# A minibinder for an RlpA-like protein

The target was the RlpA-like protein double-psi beta-barrel domain-containing protein from *Postia placenta*.

Target sequence: MTRFIALASVLGALAVSGLAHPFSGDAVARKRQLDHHIGNATSYTPSGVGACGVTISPDQFAVALAPDFFTASSSCSENLTVTNANTGVTKYALVLDECDSCTGQNLELTVPLYEALGGSLSHEPLEVIWY

Starting binder sequence: DDEEEDEEEEAVRDFIDFLKRLVKLFKKKGINRSLAMVILRIIADELTPEERELFKRNIRDDEISPDGKEIIIELLEAIIRRLEAQ

Predicted complex (target, then binder):
Amino acid sequence: MTRFIALASVLGALAVSGLAHPFSGDAVARKRQLDHHIGNATSYTPSGVGACGVTISPDQFAVALAPDFFTASSSCSENLTVTNANTGVTKYALVLDECDSCTGQNLELTVPLYEALGGSLSHEPLEVIWY
Amino acid sequence: DDEEEDEEEEAVRDFIDFLKRLVKLFKKKGINRSLAMVILRIIADELTPEERELFKRNIRDDEISPDGKEIIIELLEAIIRRLEAQ
């Protein structure tokens, strides 16, 4: 069901997949509407094979999720929406990695994605809304 | 207790926290039209038809006035109050 399923470590996602469906579960659709986050994004250069088991090109758009949001079986290859919380610039990218050093709702983005969102390479974190 | 109900209540609480963080952010800085349009898409289902039109009226121009920013923040706060009352 998206990265949302990974949210519950005790996966309620567990009783989850009665869930992919907008029509069978107003509660499931409501949870998707509500699943929005604000955090700081930093850039990184992937070093080959990421946590999803695929090689990540330094030139592609990709996201690394914090451990609390990453479950390989459900997060990998999900399309994430990332919006610059200062400008409203919005990009889409696949979750292909895990950011072991990220806390809370913070992310790592490949350099091209970080720059496309308006980020600076002076190591300044970029505040983003993501969902 | 139904696990599905507990998960929905948690999701609503998390969304309230998201909205509160958003209000805090916007009180410190301006909101441009592009960001306001993203926010409207996120919150549209939580607004009444009248509130949606008020929001839209205040984001017509490329630059959002200080009054428009205040109205957007007030709409976010109205959503927070309604969700907390549930």
């Amino acid at each position: 069901m998206t990265r949302f399923i990974a949210l519950a470590s005790v996966l309620g996602a567990l009783a989850v997949s009665g869930l992919a469906h907008p029509f069978s579960g107003d509660a499931v659709a409501r949870k998707r509407q509500l699943d929005h986050h604000i955090g700081n994004a930093t850039s990184y250069t992937p070093s080959g094979v990421g946590a999803c088991g695929v090689t990540i090109s330094p030139d592609q758009f990709a996201v690394a999720l914090a451990p609390d949001f990453f479950t390989a079986s459900s997060s990998c290859s999900e399309n994430l929406t990332v919006t610059n919380a200062n400008t409203g610039v919005t990009k889409y990218a696949l979750v292909l990695d895990e950011c072991d050093s990220c806390t809370g709702q913070n992310l790592e983005l490949t350099v091209p994605l970080y720059e496309a969102l308006g980020g600076s390479l002076s190591h300044e974190p970029l505040e983003v809304i993501w969902y | 207790d139904d696990e599905e109900e507990d998960e929905e209540e948690e999701a609503v609480r998390d969304f309230i926290d998201f909205l509160k963080r958003l209000v805090k952010l916007f009180k410190k800085k301006g909101i441009n039209r592009s960001l306001a349009m993203v926010i409207l898409r996120i919150i549209a289902d939580e607004l009444t038809p009248e509130e949606r039109e008020l929001f839209k009226r205040n984001i017509r121009d490329d630059e959002i006035s200080p009054d428009g920013k205040e109205i957007i923040i007030e709409l976010l706060e109205a959503i927070i109050r309604r969700l907390e009352a549930q």

None of these binders was made or assayed, and all structures and binding effects are computed predictions.

## The middle of helix 1

Step 1 introduced Val12→Glu and Leu22→Phe in the binder's helix 1, and Glu46→Asp in helix 2. Predicted affinity fell sharply relative to the starting design, which remained the parent sequence. Leu22 had rested against target Ile38, and the larger Phe22 also reached target Ile129. However, the binder shifted: Glu12 and Asp46 both paired with target Arg32, while the salt bridge from position 46 to target Arg30 disappeared. Binder Phe15 left target Leu34, and binder Asp45 lost its hydrogen bond to target Gln33. The new charge pairs apparently did not compensate.

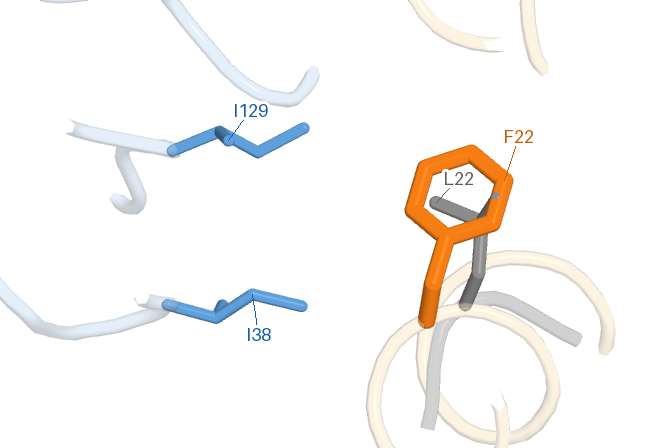
Leu22→Phe beside target Ile38 and Ile129, with the old side chain in gray, the new one in orange and target residues in blue. Only one of the repeated predictions is pictured each time, with dashes for its possible hydrogen bonds; some don't hold up in repeat predictions, and the text doesn't count them.

Step 2 combined Phe18→Leu with Leu25→Ile, both in helix 1, and gave a much poorer predicted binder. The Phe18 ring had covered target His36, His37, Ile38 and Ile129, a patch formed mostly by strands. The smaller leucine no longer reached Ile129, while binder Ile25 settled against target Glu127. In the altered pose, binder Arg21 traded target Gln105 for Glu127, and the contacts of binder Phe15 and Asp45 again gave way. Hydrophobicity alone may not have been enough to replace a broad, flat ring.

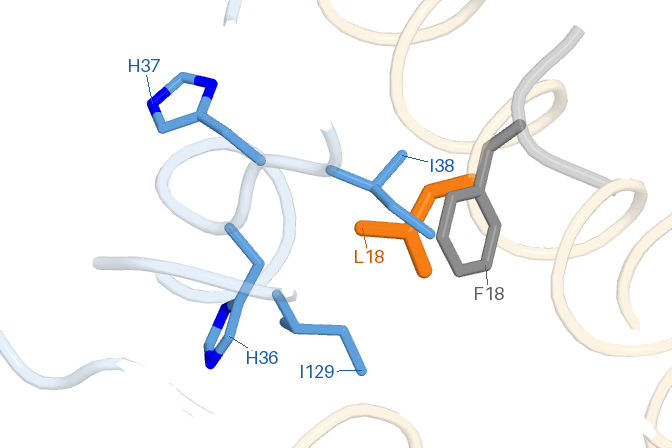
Phe18→Leu against target His36, His37, Ile38 and Ile129.

With Glu7→Leu, Phe18→Asp and Arg21→Lys in step 3, computed binding went far down. The variant could not be placed reliably on the target, so its contacts were unknown. In the parent sequence, Arg21 had lain along target Ile38 and hydrogen-bonded to its backbone and to target Gln105. Lysine offered fewer hydrogen-bond donors, and an aspartate in the place of Phe18 would probably have been costly to bury.

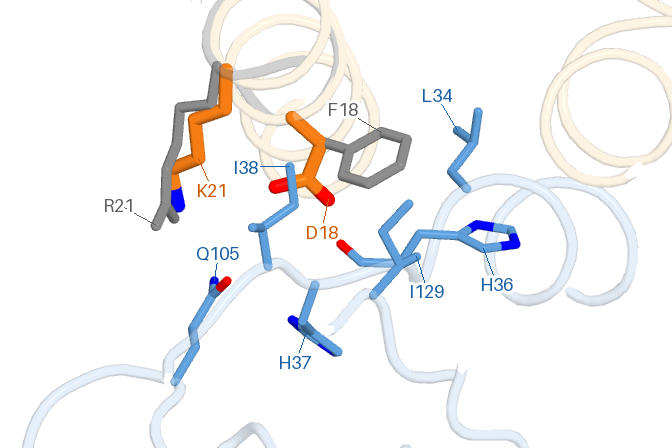
Phe18→Asp and Arg21→Lys laid onto the parent pose, near target Leu34, His36, His37, Ile38, Gln105 and Ile129.

Step 4 changed three phenylalanines of helix 1: Phe15→Tyr, Phe18→Val and Phe26→Ala. The variant came out far behind in the prediction, with no dependable binding geometry. Valine was probably too short to span the patch under Phe18, and tyrosine added a polar hydroxyl to the ring that had met target Leu34. Phe26 had made no lasting target contact, so any effect of its removal may have been on the binder's own fold.

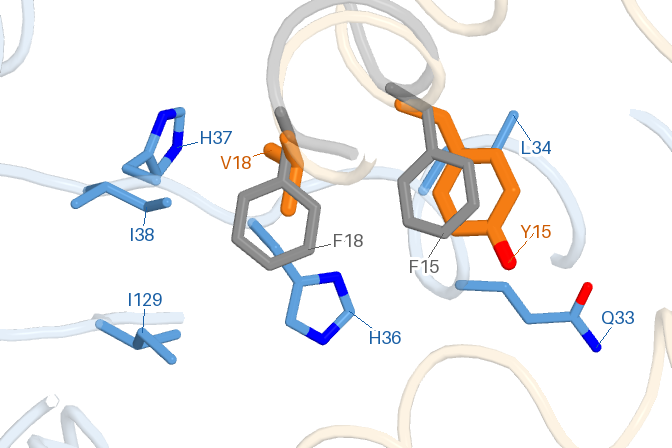
Phe18→Val and Phe15→Tyr laid onto the parent pose, with target Gln33, Leu34, His36, His37, Ile38 and Ile129.

## The amino-terminal edge

Step 5 made Glu4→Pro and Glu7→Gln at the start of helix 1. Predicted affinity was essentially unchanged, and neither mutation was kept. Before and after, position 4 only grazed target Ala27, as position 7 did target Lys31. Such marginal contact probably explained the tolerance, helped by the ease with which proline fits near the beginning of a helix.

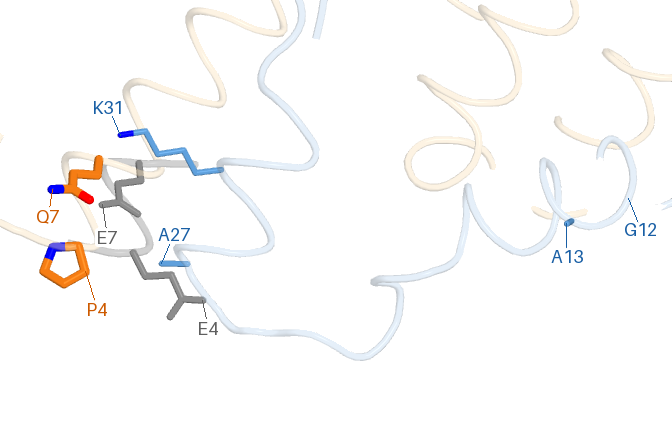
Glu7→Gln and Glu4→Pro with target Gly12, Ala13, Ala27 and Lys31.

## Where the helices cross the target's strands

In step 6, Phe18→Leu and Leu25→Val in helix 1 accompanied Val38→Ala in helix 2. The modelled interface deteriorated severely. Leu18 held target His36 and Ile38 but not His37 or Ile129, Val25 stayed peripheral, and Ala38 scarcely reached target Thr83, where valine had packed. The binder moved, its Leu22 sliding from target Ile38 to Ile129 and its Arg21 from target Gln105 to Glu127. The resemblance to step 2 suggested that Phe18 helped fix the binder's position.

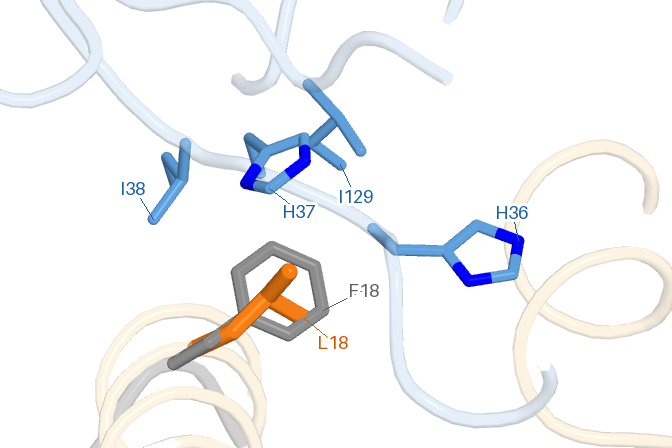
Phe18→Leu with target His36, His37, Ile38 and Ile129, the old binder laid onto the new pose.

Step 7 brought Arg21→Lys and Leu25→Ala together with Ser34→Leu in helix 2, producing a poorer predicted binder. Lys21 still lay against target Ile38 but made neither of arginine's hydrogen bonds, plausibly because it lacked the branched guanidinium group. Ala25 fell out of contact, while Leu34 met target Gly88 as serine had. Binder Leu22 also left target Ile38, and binder Asn32 lost its hydrogen bond to the backbone of target Thr87.

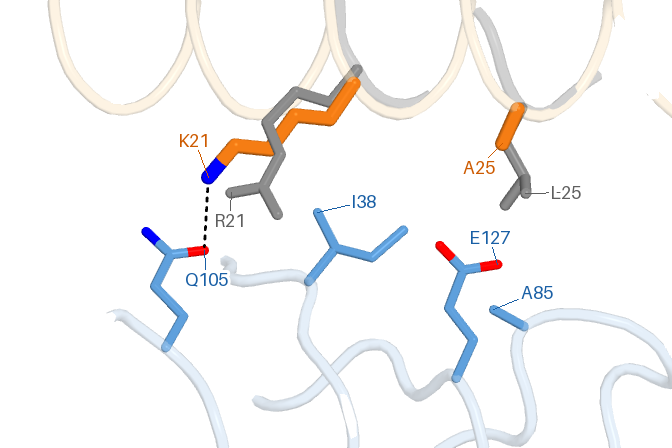
Arg21→Lys and Leu25→Ala near target Ile38, Ala85, Gln105 and Glu127.

Step 8 paired Glu8→Lys in helix 1 with Leu35→Asp in helix 2. Predicted affinity dropped steeply, and no trustworthy pose emerged. Leu35 had nestled against target Ala85 and Gly88, small residues with no charge to balance a carboxylate. Glu8 had sat near target Arg30 and Lys31, which could repel a lysine. Either mismatch might have been responsible.

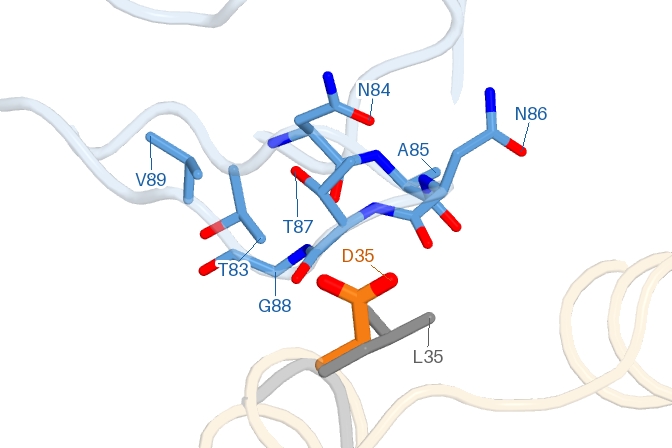
Leu35→Asp laid onto the parent pose, beside the target segment from Thr83 to Val89.

The mutations of step 9 were Glu7→Phe, Arg21→Ile and Leu22→Ile, all in helix 1. Computed binding went down by a wide margin. In a shifted pose, Phe7 leaned on target Lys31, which glutamate had only brushed, and Ile22 met target Ile129 instead of Ile38. Ile21 kept the packing against target Ile38, but its hydrocarbon side chain could not supply arginine's hydrogen bonds, a likely part of the cost.

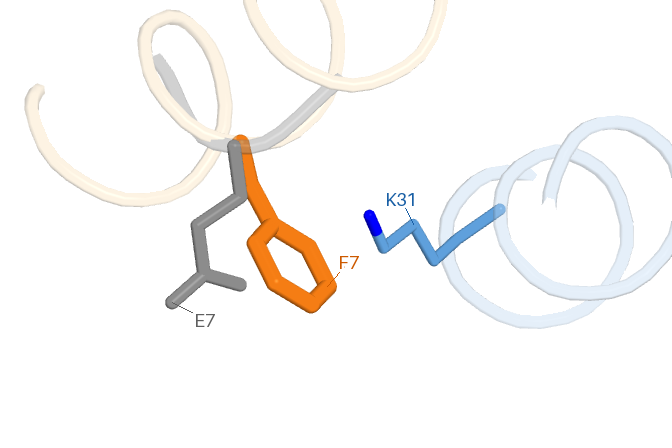
Glu7→Phe beside target Lys31, the old binder laid onto the new pose.

Step 10, Glu4→Lys with Leu22→Ala, came out behind the parent sequence in the prediction. Lys4 gave up only a faint contact with target Ala27, whereas Ala22 lost most of leucine's packing against target Ile38. Packing also lapsed between binder Lys29 and target Asn86, and between binder Ser34 and target Gly88. Since position 4 had tolerated proline, the missing bulk at 22 seemed the likelier cause.

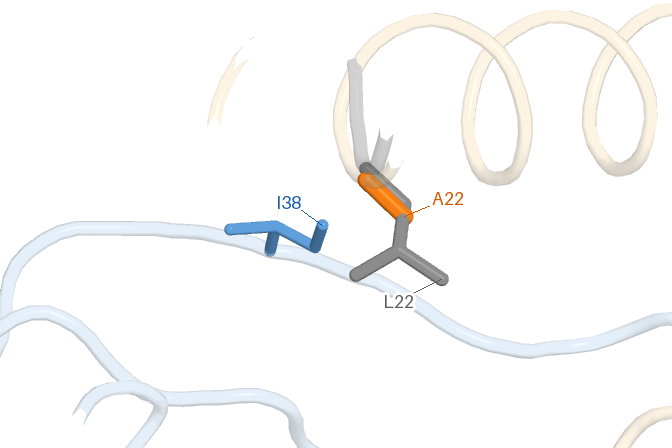
Leu22→Ala beside target Ile38, the old binder laid onto the new pose.

After Arg21→Tyr and Leu25→Ser in step 11, predicted affinity fell. Tyr21 lay against target Ile38 and Glu127 and hydrogen-bonded to the latter, in place of arginine's bonds to the Ile38 backbone and Gln105. Ser25 made no lasting contact, and binder Leu22 and Lys29 lost their packing, although binder Asn32 gained a bond to the backbone of target Asn86. As in step 7, the loss of arginine could not be separated from the shortening of residue 25.

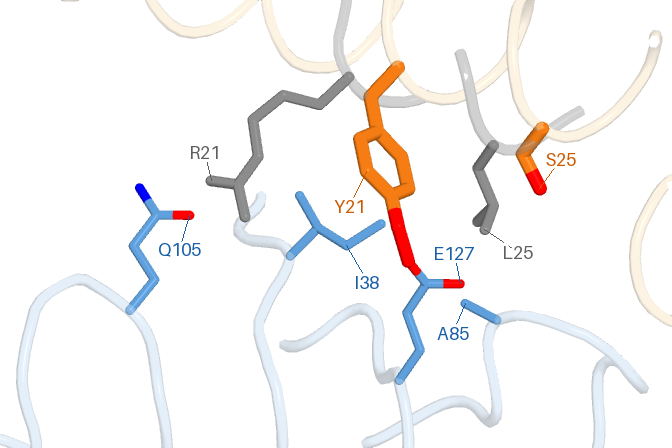
Arg21→Tyr and Leu25→Ser with target Ile38, Ala85, Gln105 and Glu127.

Step 12 introduced Phe15→Ile and Phe18→Thr in helix 1, with Ile42→His in helix 2. This was a far poorer predicted binder, whose placement remained uncertain. The mutations removed the rings that had covered target Leu34 and the patch around Ile38, and put a more polar group where Ile42 had met target His36. Too little nonpolar surface may have remained to seat the helices.

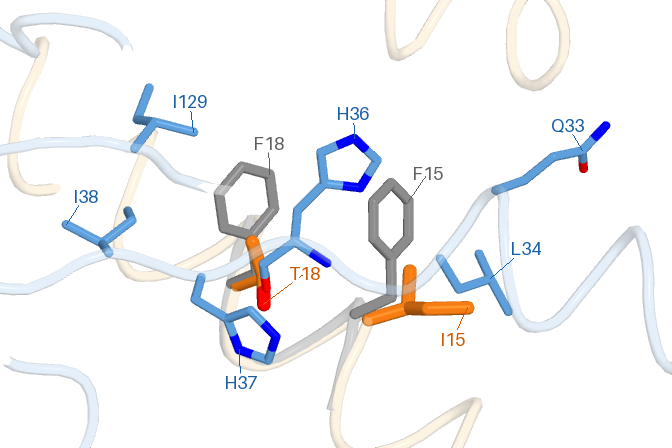
Phe18→Thr and Phe15→Ile laid onto the parent pose, with target Gln33, Leu34, His36, His37, Ile38 and Ile129.

## The connecting loop and the flanks

Step 13 made Glu8→Tyr and Val12→Pro in helix 1, and Asn32→Gly in the following loop. The modelled interface deteriorated greatly. Tyr8 merely skimmed target Arg30, Pro12 had no stable partner, and Gly32 lost asparagine's packing and hydrogen bond with target Thr87. Farther away, binder Arg21, Asp45 and Glu46 lost their polar links to target Gln105, Gln33 and Arg30, respectively. A proline well inside the helix may have distorted it and spread the disturbance.

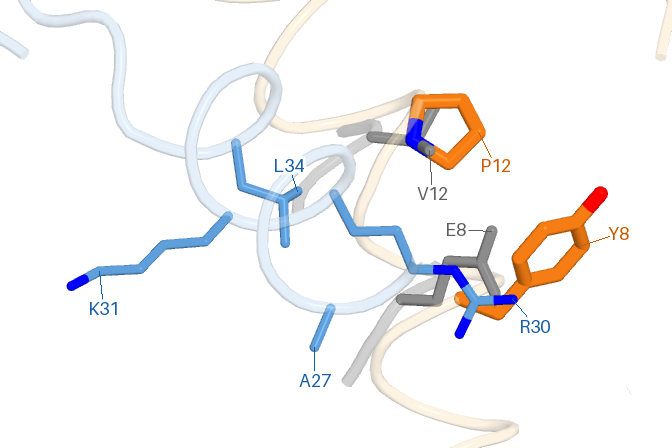
Glu8→Tyr and Val12→Pro near target Ala27, Arg30, Lys31 and Leu34.

Step 14 paired Lys28→Arg, late in helix 1, with Ile31→Val in the loop. Predicted affinity rose, and this variant became the parent sequence. Lys28 had found no consistent partner, but Arg28 formed a salt bridge with target Glu127, perhaps through its longer reach and broader charged group. Position 31 had no lasting target contact in either form, and binder Ser34 loosened from target Gly88. The new bridge was the most evident explanation, although the mutations were not tried separately.

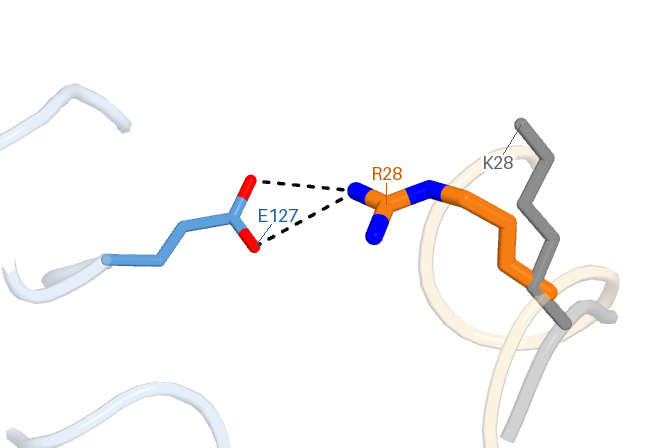
Lys28→Arg beside target Glu127.

Step 15 combined Asp14→Asn in helix 1 with Ile42→Gln and Glu46→Phe in helix 2. Computed binding went up, and all three mutations joined the parent sequence. Gln42 kept isoleucine's packing against target His36, added a hydrogen bond to it and reached target Tyr131. Phe46 exchanged the salt bridge with target Arg30 for packing against target Gln33 and Leu34, while position 14 remained without a steady contact.

Glutamine's amide plausibly suited the polar histidine ring, and phenylalanine the nonpolar leucine. Together these gains appeared to outweigh the losses, which included the hydrogen bond from binder Asn32 to target Thr87 and the packing of binder Val38 against target Thr83.

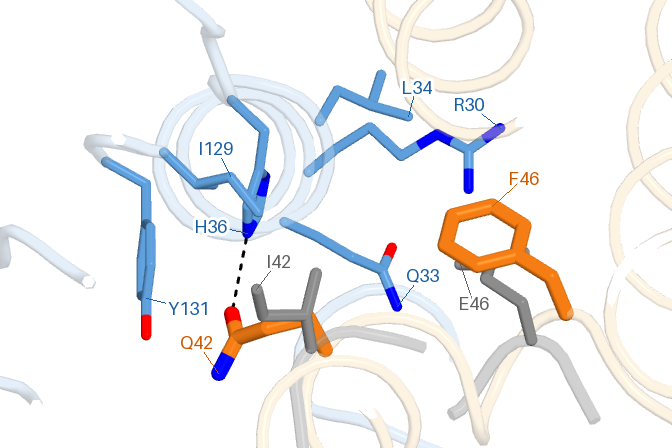
Glu46→Phe and Ile42→Gln with target Arg30, Gln33, Leu34, His36, Ile129 and Tyr131.

In step 16, Glu4→Leu in helix 1 and Ser34→Gln in helix 2 came out about level with the parent sequence in the prediction, and were not carried forward. The pose shifted, with Leu4 losing the faint contact with target Ala27 and Gln34 sitting more closely against target Gly88 than serine had. Neither position seemed to contribute much.

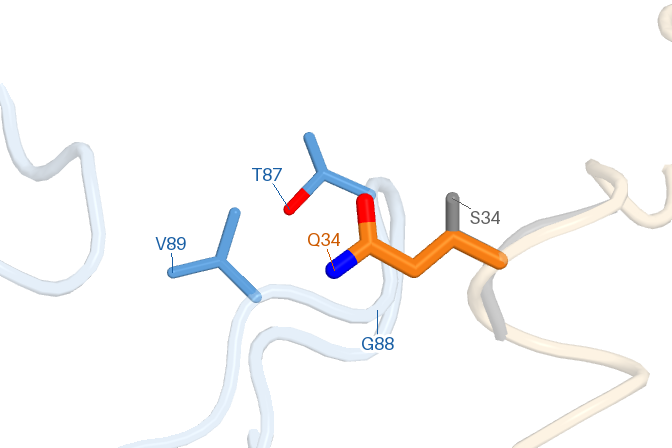
Ser34→Gln near target Thr87, Gly88 and Val89, the old binder laid onto the new pose.

## The interface as a whole

The best design came from step 15. It was a better predicted binder than the starting sequence and carried Asp14→Asn, Lys28→Arg, Ile31→Val, Ile42→Gln and Glu46→Phe.

Final binder sequence: DDEEEDEEEEAVRNFIDFLKRLVKLFKRKGVNRSLAMVILRQIADFLTPEERELFKRNIRDDEISPDGKEIIIELLEAIIRRLEAQ

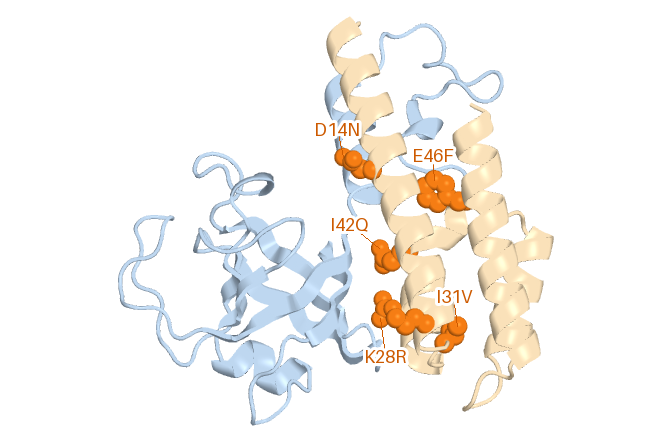
The final complex, with the target in pale blue, the binder in pale orange and side chains that differ from the start as orange spheres.

In this confidently modelled complex, the interface centred on binder Phe18, spread over target His36, His37, Ile38 and Ile129. The predictions favored keeping that aromatic ring, with arginine at 21 to hydrogen-bond to the target's Ile38 backbone and Gln105. They also favored nonpolar side chains around this core: Phe15 against target Leu34, Leu22 against target Ile38, and Leu35 against target Ala85 and Gly88.

On the flanks, the favored design placed arginine at 28 opposite target Glu127, an amide at 42 beside target His36 and Tyr131, and an aromatic ring at 46 over target Gln33 and Leu34. Polar pairs completed the rim: binder Glu7 and Glu8 with target Lys31 and Arg30, binder Lys29 with target Asn86 and Glu127, and binder Asp45 with target Gln33.

The predictions disfavored smaller or polar residues at binder position 18, replacements for Arg21 or Leu22, a negative charge at 35 and proline well inside helix 1. Because mutations always came in groups, each preference remained an inference. The best supported was for Phe18, since every variant lacking it came out far behind in the prediction.